Side-chain changes in a nanobody directed at a toxin

The starting design was a 126-residue nanobody that laid its CDR3 loop along a strand of its target, a toxin.

Toxin sequence: MISYDQLLAEVSIIVDDRAILPEGLKGLYIKTASAEMILLDKYIITITERKCVLVEEIGHEQTTAGDITDLSDLCKRKQELIGRRWGYRKLVPLSAIVQAHKACLTNRYEIADFLGVTEEFLQDTIDYYRDKYGICVRYKQYMIYFDPLNVT

Starting nanobody: QVQLVESGGGLVQAGGSLRLSCAVSGRISSNYLMGWFRQAPGKEREFVATIILFSGATLYADSVKGRFTISRDTAKNMVFLQMNSLKIEDTALYYCAVLGAIHAHAEFTPKGADYWGQGTQVTVSS

Folding the sequences together gives this model.
Amino acid sequence: MISYDQLLAEVSIIVDDRAILPEGLKGLYIKTASAEMILLDKYIITITERKCVLVEEIGHEQTTAGDITDLSDLCKRKQELIGRRWGYRKLVPLSAIVQAHKACLTNRYEIADFLGVTEEFLQDTIDYYRDKYGICVRYKQYMIYFDPLNVT
Amino acid sequence: QVQLVESGGGLVQAGGSLRLSCAVSGRISSNYLMGWFRQAPGKEREFVATIILFSGATLYADSVKGRFTISRDTAKNMVFLQMNSLKIEDTALYYCAVLGAIHAHAEFTPKGADYWGQGTQVTVSS
């Protein structure tokens, strides 16, 4: 699993993680023609939530790399989903779900805590994998089920 | 109902300075960006600088870094562009722009901005 500090060290653009943002906005990725920045609200209480917010903003940066200004009017909703999904795969790869199984963790609270993500982030990731793979997917010798989450 | 009024443009010699102002009237959402674009004759409108009004964070085009400074006066709903060490290539029509109602992903581009001023001309002579 990746820590907040490790995730922050991987980012290639400026991150201000002590910004003051308006109520209701926890993270913001800003892109211009020649500069970009990530802002995180300084009032996010836990490092776990801060990590989940950061990975979403990195997801926006990673999935808008390229000439987005040439395609600025295309599919903004689809672009937002692509960015979020990048974050899900980054923090909760299939291998990490298997690692939680090997640690004998079975309930969502324990799994989320083991992965260092919020329960909401974990559930969103499970929903994404269920949409992508269906009921289950094979990973090495394991079979991962998504409704309910289980590994065999 | 949102209006942007630029001022401060004019004719200046190379190496000189100008200060542009942009005043916002009307109601904008609480989470917005303001900034400056410019358009030289025969060229596309290009980004110059932006400031996130709530946080004070700033971004600059590479061509103006170190020479231009964007700042804000939240009490007067104003944004300023201090332009120092002006060059002939800075000659352009300068536009104030606002991108309102920003969410987790904001693109401050000519197509993305919600409101525009009419522009103020900056002419740099040798």

Numbering runs sequentially along each chain, without an antibody scheme. All structures and effects on binding described here came from computation, and none from experiment.

The nanobody's Ala104, Ala106 and Phe108 made backbone hydrogen bonds with the toxin strand at Tyr29 and Lys31. Its Leu33 (CDR1), Ile52 and Leu59 (CDR2) gathered around toxin Ile30, while its Asn31 and Phe54 rested against toxin Pro22. Each mutant was made from, and compared with, the best design so far, called the parent.

1. In p.Thr50Leu/p.Ala104Val, the CDR2 threonine had grazed toxin Thr32, and the CDR3 alanine had paired with the Tyr29 backbone. The mutant was predicted to bind worse. Val104 kept the pairing and pressed against toxin Glu80, while the nanobody's His105 lost toxin His60. A branched, nonpolar group may have suited this acidic site poorly, though Leu50 could also have contributed.

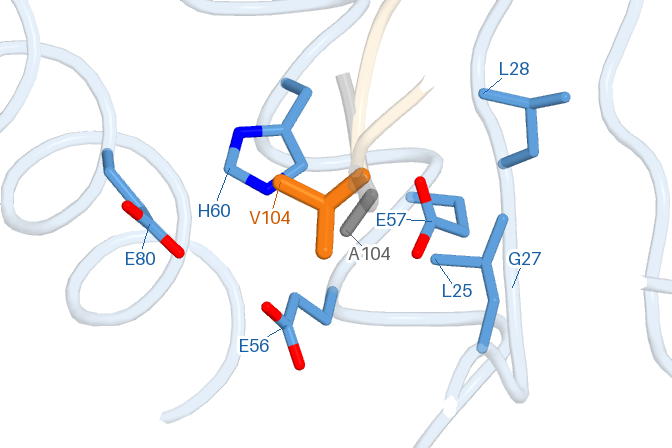
The change p.Ala104Val near toxin Glu56, His60 and Glu80, with the old side chain gray, the new one orange and toxin residues blue. In every panel, a dashed line is a polar contact in that particular model; a bond that most other predictions lack is treated as absent in the text.

2. The pair p.Ser55Pro/p.Phe108Tyr altered a CDR2 serine lightly touching toxin Ile20 and Leu39, and the CDR3 phenylalanine bonded to the Lys31 backbone. Predicted binding was greatly reduced, and no reliable binding mode emerged. Proline restricts a loop's backbone and tyrosine adds a hydroxyl that needs a partner; either might have been responsible.

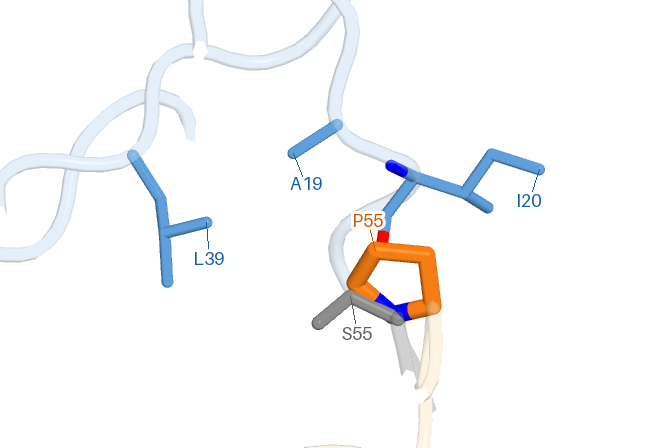
The change p.Ser55Pro, overlaid on the parent's pose, with toxin Ala19, Ile20 and Leu39.

3. In p.Tyr32Phe/p.Ala104Ser/p.His105Leu, the CDR1 tyrosine had no lasting contact, the alanine had bonded only through its backbone, and the histidine had lain against toxin Tyr29, His60 and Thr64. This mutant was predicted to bind better and became the parent. Ser104 added hydrogen bonds to toxin Glu56, His60 and Glu80. Leu105 nestled against toxin Tyr29, His60 and Gln79, its backbone bonding to Glu80, while Phe32 stayed out of contact. A small hydroxyl among polar groups and a leucine against aromatic rings plausibly explained the gain, though neither was tested alone.

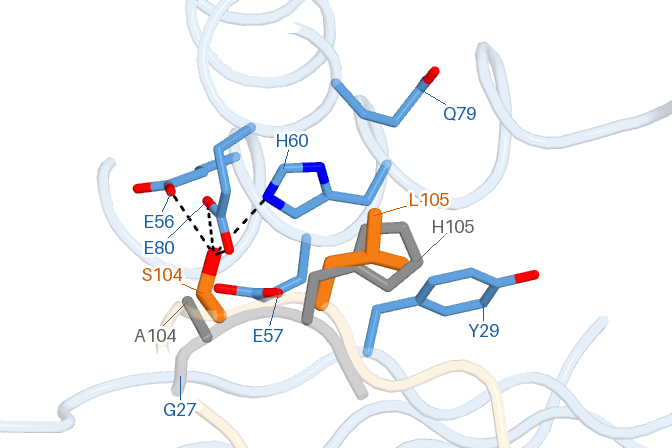
The changes p.Ala104Ser/p.His105Leu with toxin Tyr29, Glu56, His60, Gln79 and Glu80.

4. Next, p.Leu105Ile/p.Ala106Val replaced that leucine and the alanine paired with toxin Tyr29 and Lys31. The result was expected to be a weaker binder. Ile105 reached toxin Ile68 and Val106 met Leu28, but Ile105 lacked the backbone bond to Glu80, and the nanobody's Ser104 lost Glu56. Adjacent side chains branching close to the backbone may have disturbed the polar network.

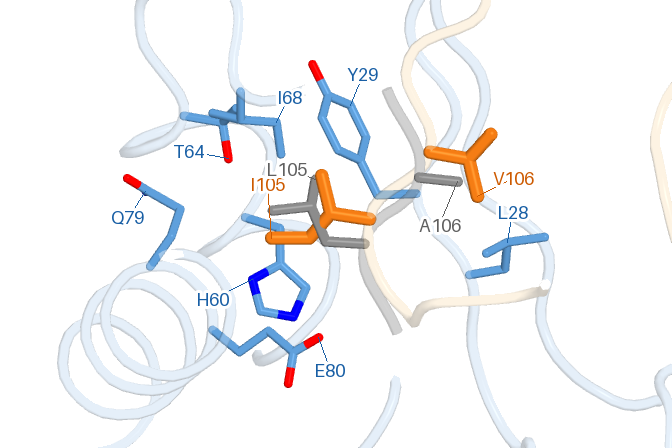
The changes p.Leu105Ile/p.Ala106Val with toxin Leu28, Tyr29, His60, Ile68 and Glu80.

5. Before p.Phe54Arg/p.Lys111Gly/p.Gly112Glu, the phenylalanine had covered toxin Pro22, while the CDR3 lysine rested on Leu71 and the glycine brushed it. The mutant was predicted to bind far worse and could not be placed with confidence. Putting charges beside nonpolar residues was one possible cause, and removing the lysine's packing was another.

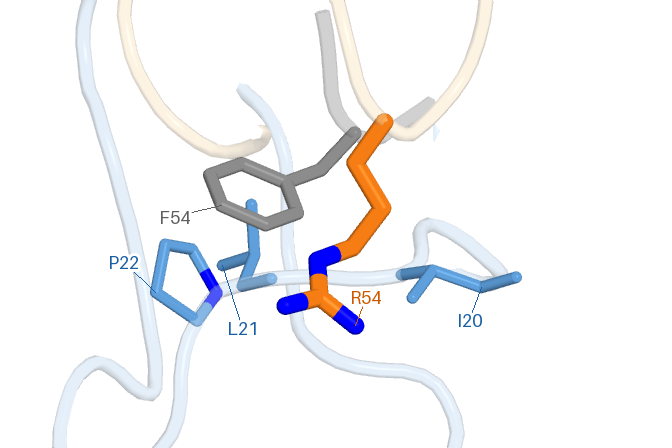
The change p.Phe54Arg, overlaid on the parent's pose, with toxin Ile20, Leu21 and Pro22.

6. The changes p.Phe54Tyr/p.Ser104Gly/p.Phe108Tyr affected the ring on toxin Pro22, the serine bonded to Glu56, His60 and Glu80, and the residue paired with Lys31. Predicted binding was sharply reduced, again without a dependable pose. Glycine could not supply the serine's side-chain bonds, but Tyr108, shared with mutant 2, was also suspect.

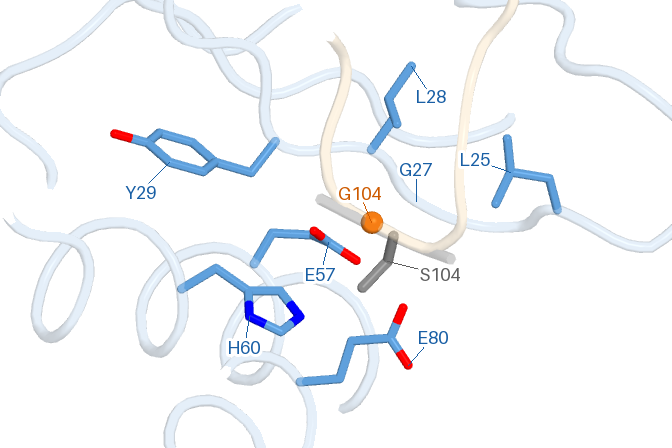
The change p.Ser104Gly with toxin Tyr29, Glu57, His60 and Glu80.

7. In p.Ser104Gly/p.Ala106Asn, both original residues had paired with the toxin strand, and the serine had also engaged the helical residues beside it. A much weaker binder was expected. The pose shifted, and Gly104 kept only its backbone bond to toxin Tyr29. Asn106 gained a bond to the Tyr29 backbone and touched Ile30, apparently too little to offset the lost serine network.

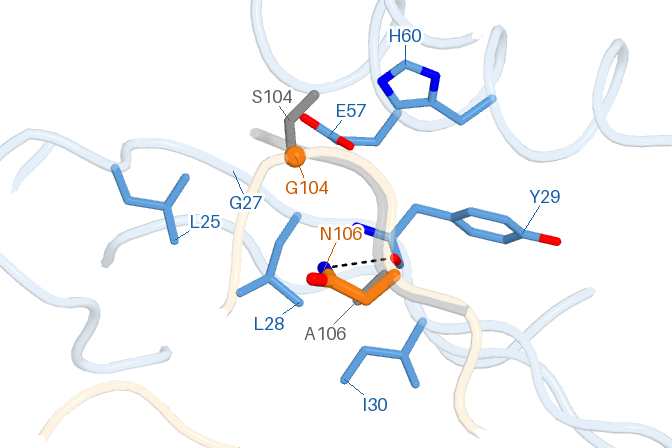
The changes p.Ser104Gly/p.Ala106Asn with toxin Leu28, Tyr29, Ile30 and His60.

8. The combination p.Ser104Gly/p.Phe108Val replaced the same serine and the phenylalanine paired with toxin Lys31. It was predicted to bind worse. Val108 kept that pairing and lay against toxin Lys31 and Thr32, but the bonds from position 104 to Glu56, His60 and Glu80 disappeared. The strand pairing survived, which suggested that the serine had offered something beyond its backbone.

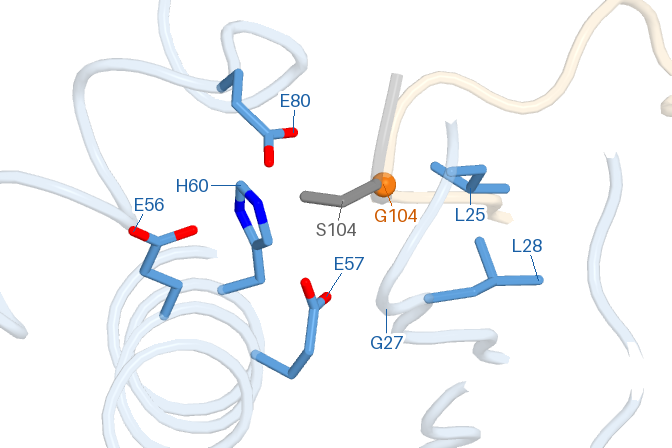
The change p.Ser104Gly with toxin Glu56, Glu57, His60 and Glu80.

9. In CDR3, p.His103Gln/p.Gly112Ser replaced a histidine resting on toxin Glu80 and a glycine at the edge of Leu71. Predicted binding was improved, and this mutant became the parent. Gln103 only skimmed toxin Leu25, Leu28 and Glu80, and Ser112 remained marginal at Leu71. The nanobody's Glu107 even drew close to the like-charged toxin Asp67. The contacts did not explain the gain.

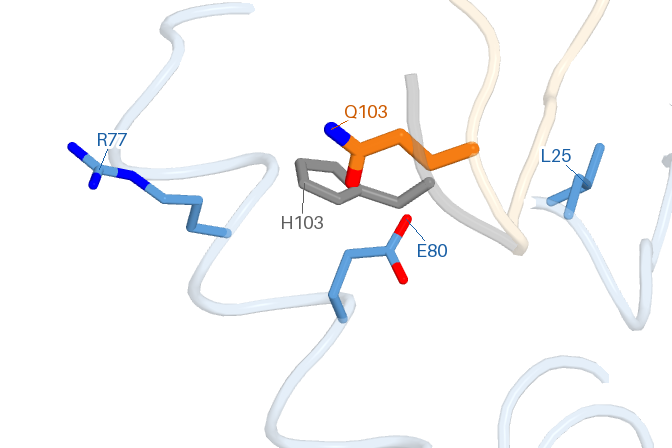
The change p.His103Gln with toxin Leu25, Arg77 and Glu80.

10. With p.Ser55Gly/p.Leu105Ile, the changes fell on a serine skirting toxin Ala19, Ile20 and Leu39, and the leucine seated on Tyr29, His60 and Gln79. The mutant was predicted to bind much worse, and its placement was uncertain. Ile105 had allowed a defined pose in mutant 4, so added CDR2 flexibility from glycine may have played a part.

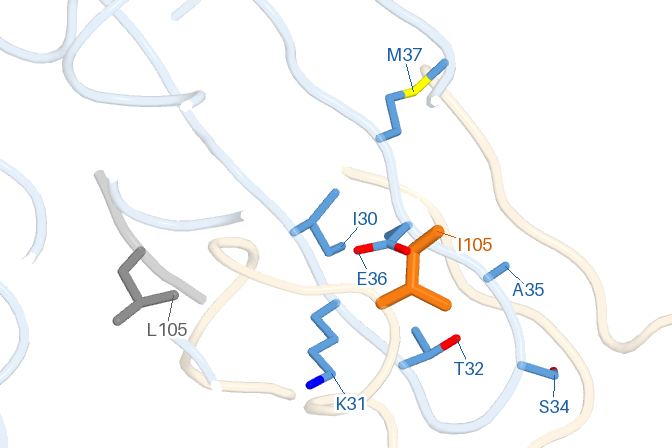
The change p.Leu105Ile, overlaid on the parent's pose, with toxin Ile30, Lys31, Thr32 and Met37.

11. In p.Ile102Glu/p.Gln103His/p.Ala106Val, the isoleucine and glutamine had both grazed toxin Leu28, and the alanine had paired with the strand. A weaker binder was expected. Glu102 found no stable partner, His103 returned to toxin Glu80, and Val106 leaned on Leu28. A carboxylate near leucine seemed a poor match, but the mutant also undid part of the previous gain's sequence change.

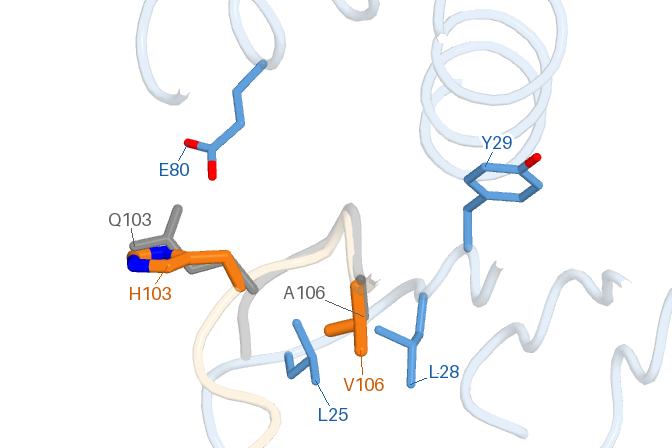
The changes p.Gln103His/p.Ala106Val with toxin Leu25, Leu28, Tyr29 and Glu80.

12. The set p.Phe54Leu/p.Ala101Val/p.Ala106Val altered the ring on toxin Pro22, a CDR3 alanine with no regular contact, and the strand-pairing alanine. Predicted binding was reduced. Leu54 spread across toxin Ile20, Leu21 and Pro22, and both valines met Leu28. The broader nonpolar contact brought no net benefit, perhaps because the valines crowded CDR3.

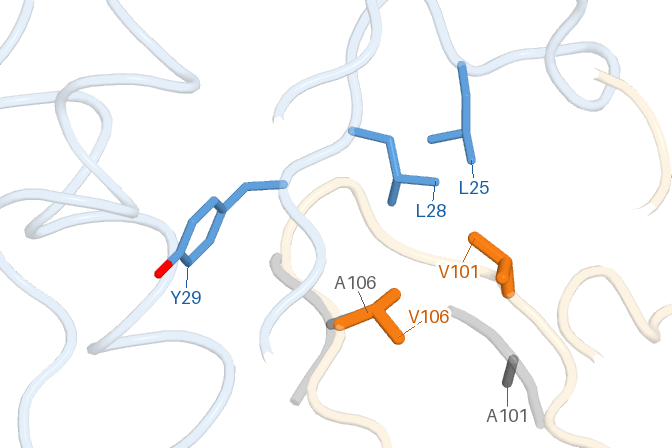
The changes p.Ala101Val/p.Ala106Val with toxin Leu25, Leu28 and Tyr29.

13. In p.Ala57Ser/p.Ala106Val, the CDR2 alanine had sat on toxin Met37, and the CDR3 alanine had bonded to Tyr29 and Lys31. The mutant was predicted to bind worse. Ser57 added a hydrogen bond to toxin Asp16 and Val106 touched Leu28 and Ile30, while the nanobody's Leu105 left Gln79. New surface contacts may not have repaid a slight displacement of CDR3.

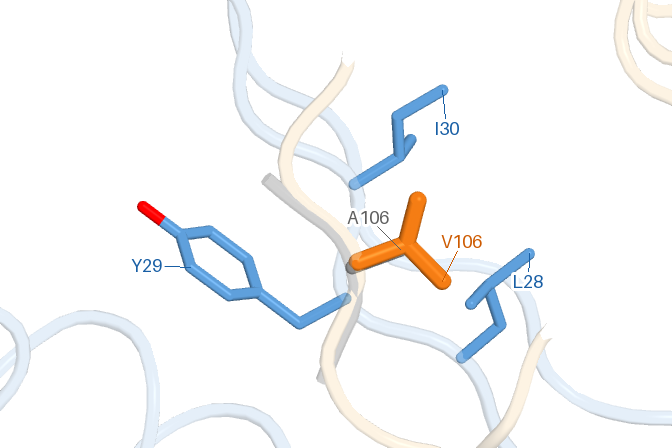
The change p.Ala106Val with toxin Leu28, Tyr29 and Ile30.

14. The pair p.Ala57Ser/p.Ile102Glu replaced the alanine on toxin Met37 and the isoleucine just reaching Leu28. Predicted binding was reduced. Ser57 stayed on Met37, this time without bonding to Asp16, and Glu102 made no persistent contact. Both changes probably brought polar groups near nonpolar surface without a compensating bond.

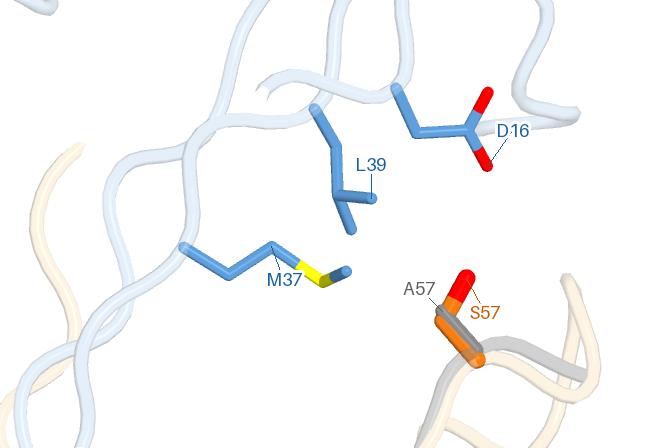
The change p.Ala57Ser with toxin Asp16, Met37 and Leu39.

15. In p.Asn31Val/p.Phe54Leu/p.Ser55Gly, the asparagine and phenylalanine had both touched toxin Pro22, with the serine near Ile20. This was expected to be a far weaker binder. Val31 lost Pro22, although the nanobody's Phe32 now met it. Leu54 lay along toxin Ile20 to Pro22, and the nanobody's Leu59 lost Ile30. Gly55, also present in mutant 10, may have loosened CDR2, but its effect was not isolated.

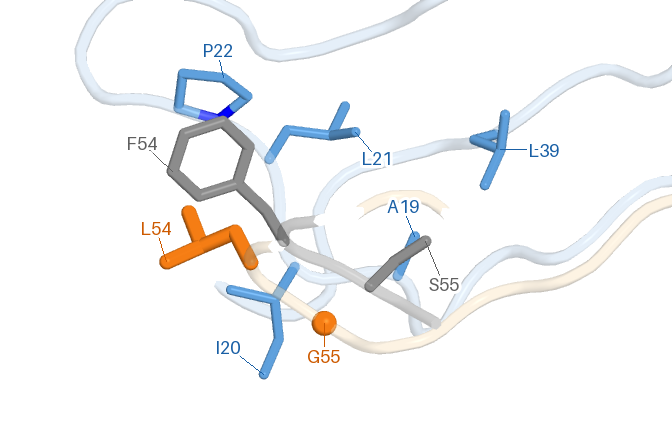
The changes p.Phe54Leu/p.Ser55Gly with toxin Ile20, Leu21, Pro22 and Leu39.

16. The changes p.Ser104Thr/p.Phe108Trp enlarged the serine bonded to toxin Glu56, His60 and Glu80, and the ring of the residue paired with Lys31. Predicted binding was greatly reduced. Trp108 reached toxin Thr32, while Thr104 kept only the backbone bond to Tyr29 despite having a hydroxyl. Its extra methyl may have prevented the serine's bonding geometry, and the bulkier ring could have added strain.

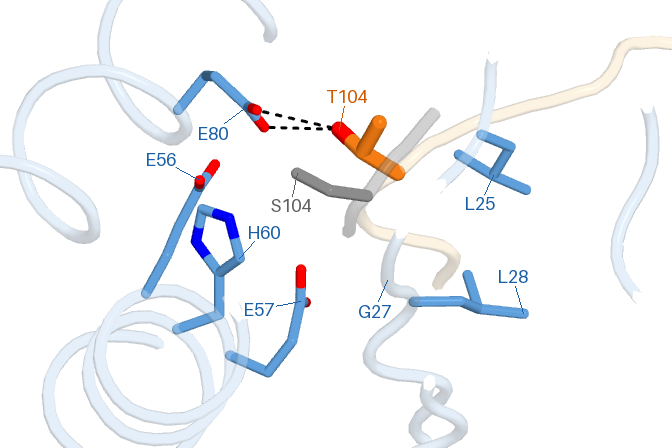
The change p.Ser104Thr with toxin Glu56, Glu57, His60 and Glu80.

17. In p.Phe54Leu/p.Ala106Val, the phenylalanine had rested on toxin Pro22 and the alanine had paired with Tyr29 and Lys31. The mutant was predicted to bind worse. Leu54 still touched Pro22, and Val106 added toxin Leu28 and Ile30. No lost contact accounted for the result, although a flat ring may fit proline better than leucine does.

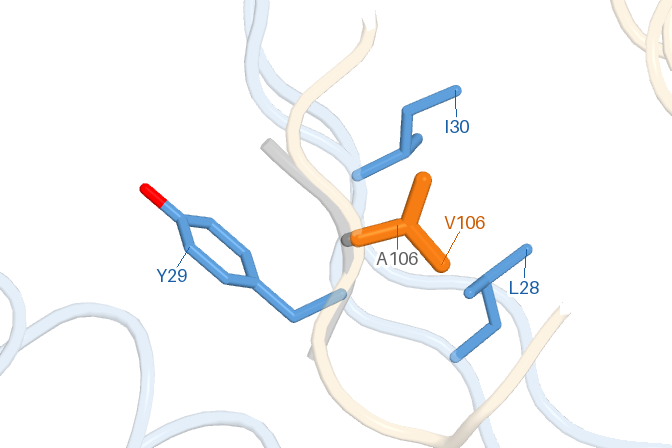
The change p.Ala106Val beside toxin Leu28, Tyr29 and Ile30.

18. The set p.Ala57Ser/p.Ile102Glu/p.Ala106Val altered residues that had met toxin Met37, Leu28 and the Tyr29 and Lys31 backbone, respectively. A weaker binder was expected. Ser57 remained on Met37, Glu102 had no steady partner, and Val106 touched Leu28. The valine's added packing apparently did not rescue the polar changes already tried in mutant 14.

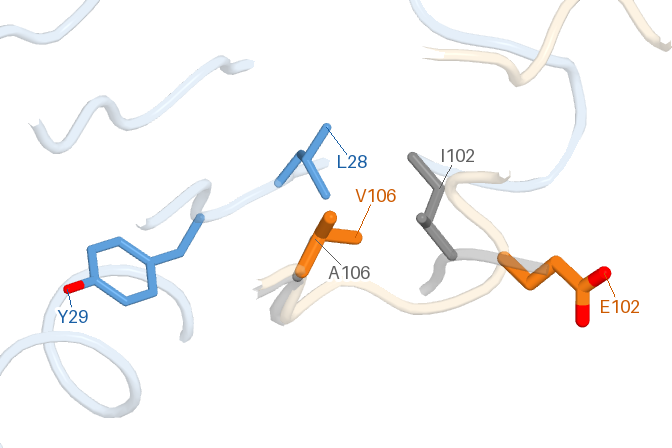
The changes p.Ile102Glu/p.Ala106Val with toxin Leu28 and Tyr29.

The best design was mutant 9, carrying p.Tyr32Phe/p.His103Gln/p.Ala104Ser/p.His105Leu/p.Gly112Ser. It was predicted to bind far better than the starting design, with moderate confidence in the modelled interface.

Final nanobody: QVQLVESGGGLVQAGGSLRLSCAVSGRISSNFLMGWFRQAPGKEREFVATIILFSGATLYADSVKGRFTISRDTAKNMVFLQMNSLKIEDTALYYCAVLGAIQSLAEFTPKSADYWGQGTQVTVSS

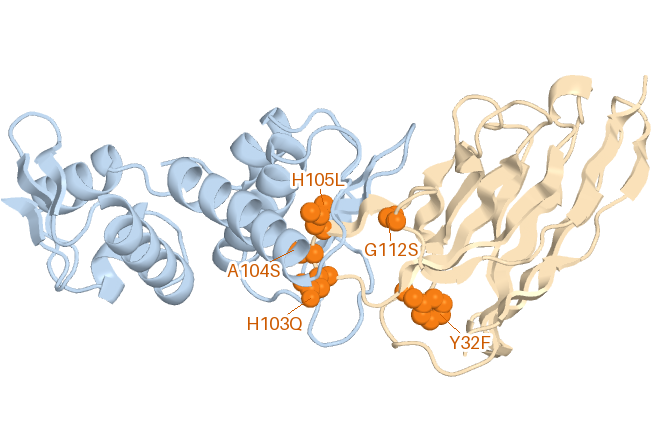
The final complex, with the toxin pale blue, the nanobody pale orange and side chains differing from the start as orange spheres.

For this toxin, the predictions favored a CDR3 whose positions 104, 106 and 108 paired with the backbone of toxin Tyr29 and Lys31. They favored serine at 104, small and able to bond to toxin Glu56, His60 and Glu80, followed by leucine against toxin Tyr29, His60 and Gln79, alanine at 106 and phenylalanine at 108. Around this core, they favored keeping the nanobody's Asn31 and Phe54 on toxin Pro22, and its nonpolar Leu33, Ala57 and Leu59 on the Ile30 and Met37 surface. Gln103 and Ser112 were favored together, for unclear reasons.

The predictions disfavored mutants with glycine, valine or threonine at nanobody position 104, isoleucine at 105, larger residues at 106, glutamate at 102, serine at 57, or any replacement tried at 54, 55 or 108. Because changes always came in groups, these cautions applied to combinations more firmly than to single residues. Extra contacts often accompanied weaker predicted binding, and preserving the fit of the serine and leucine beside the paired strand appeared to matter more.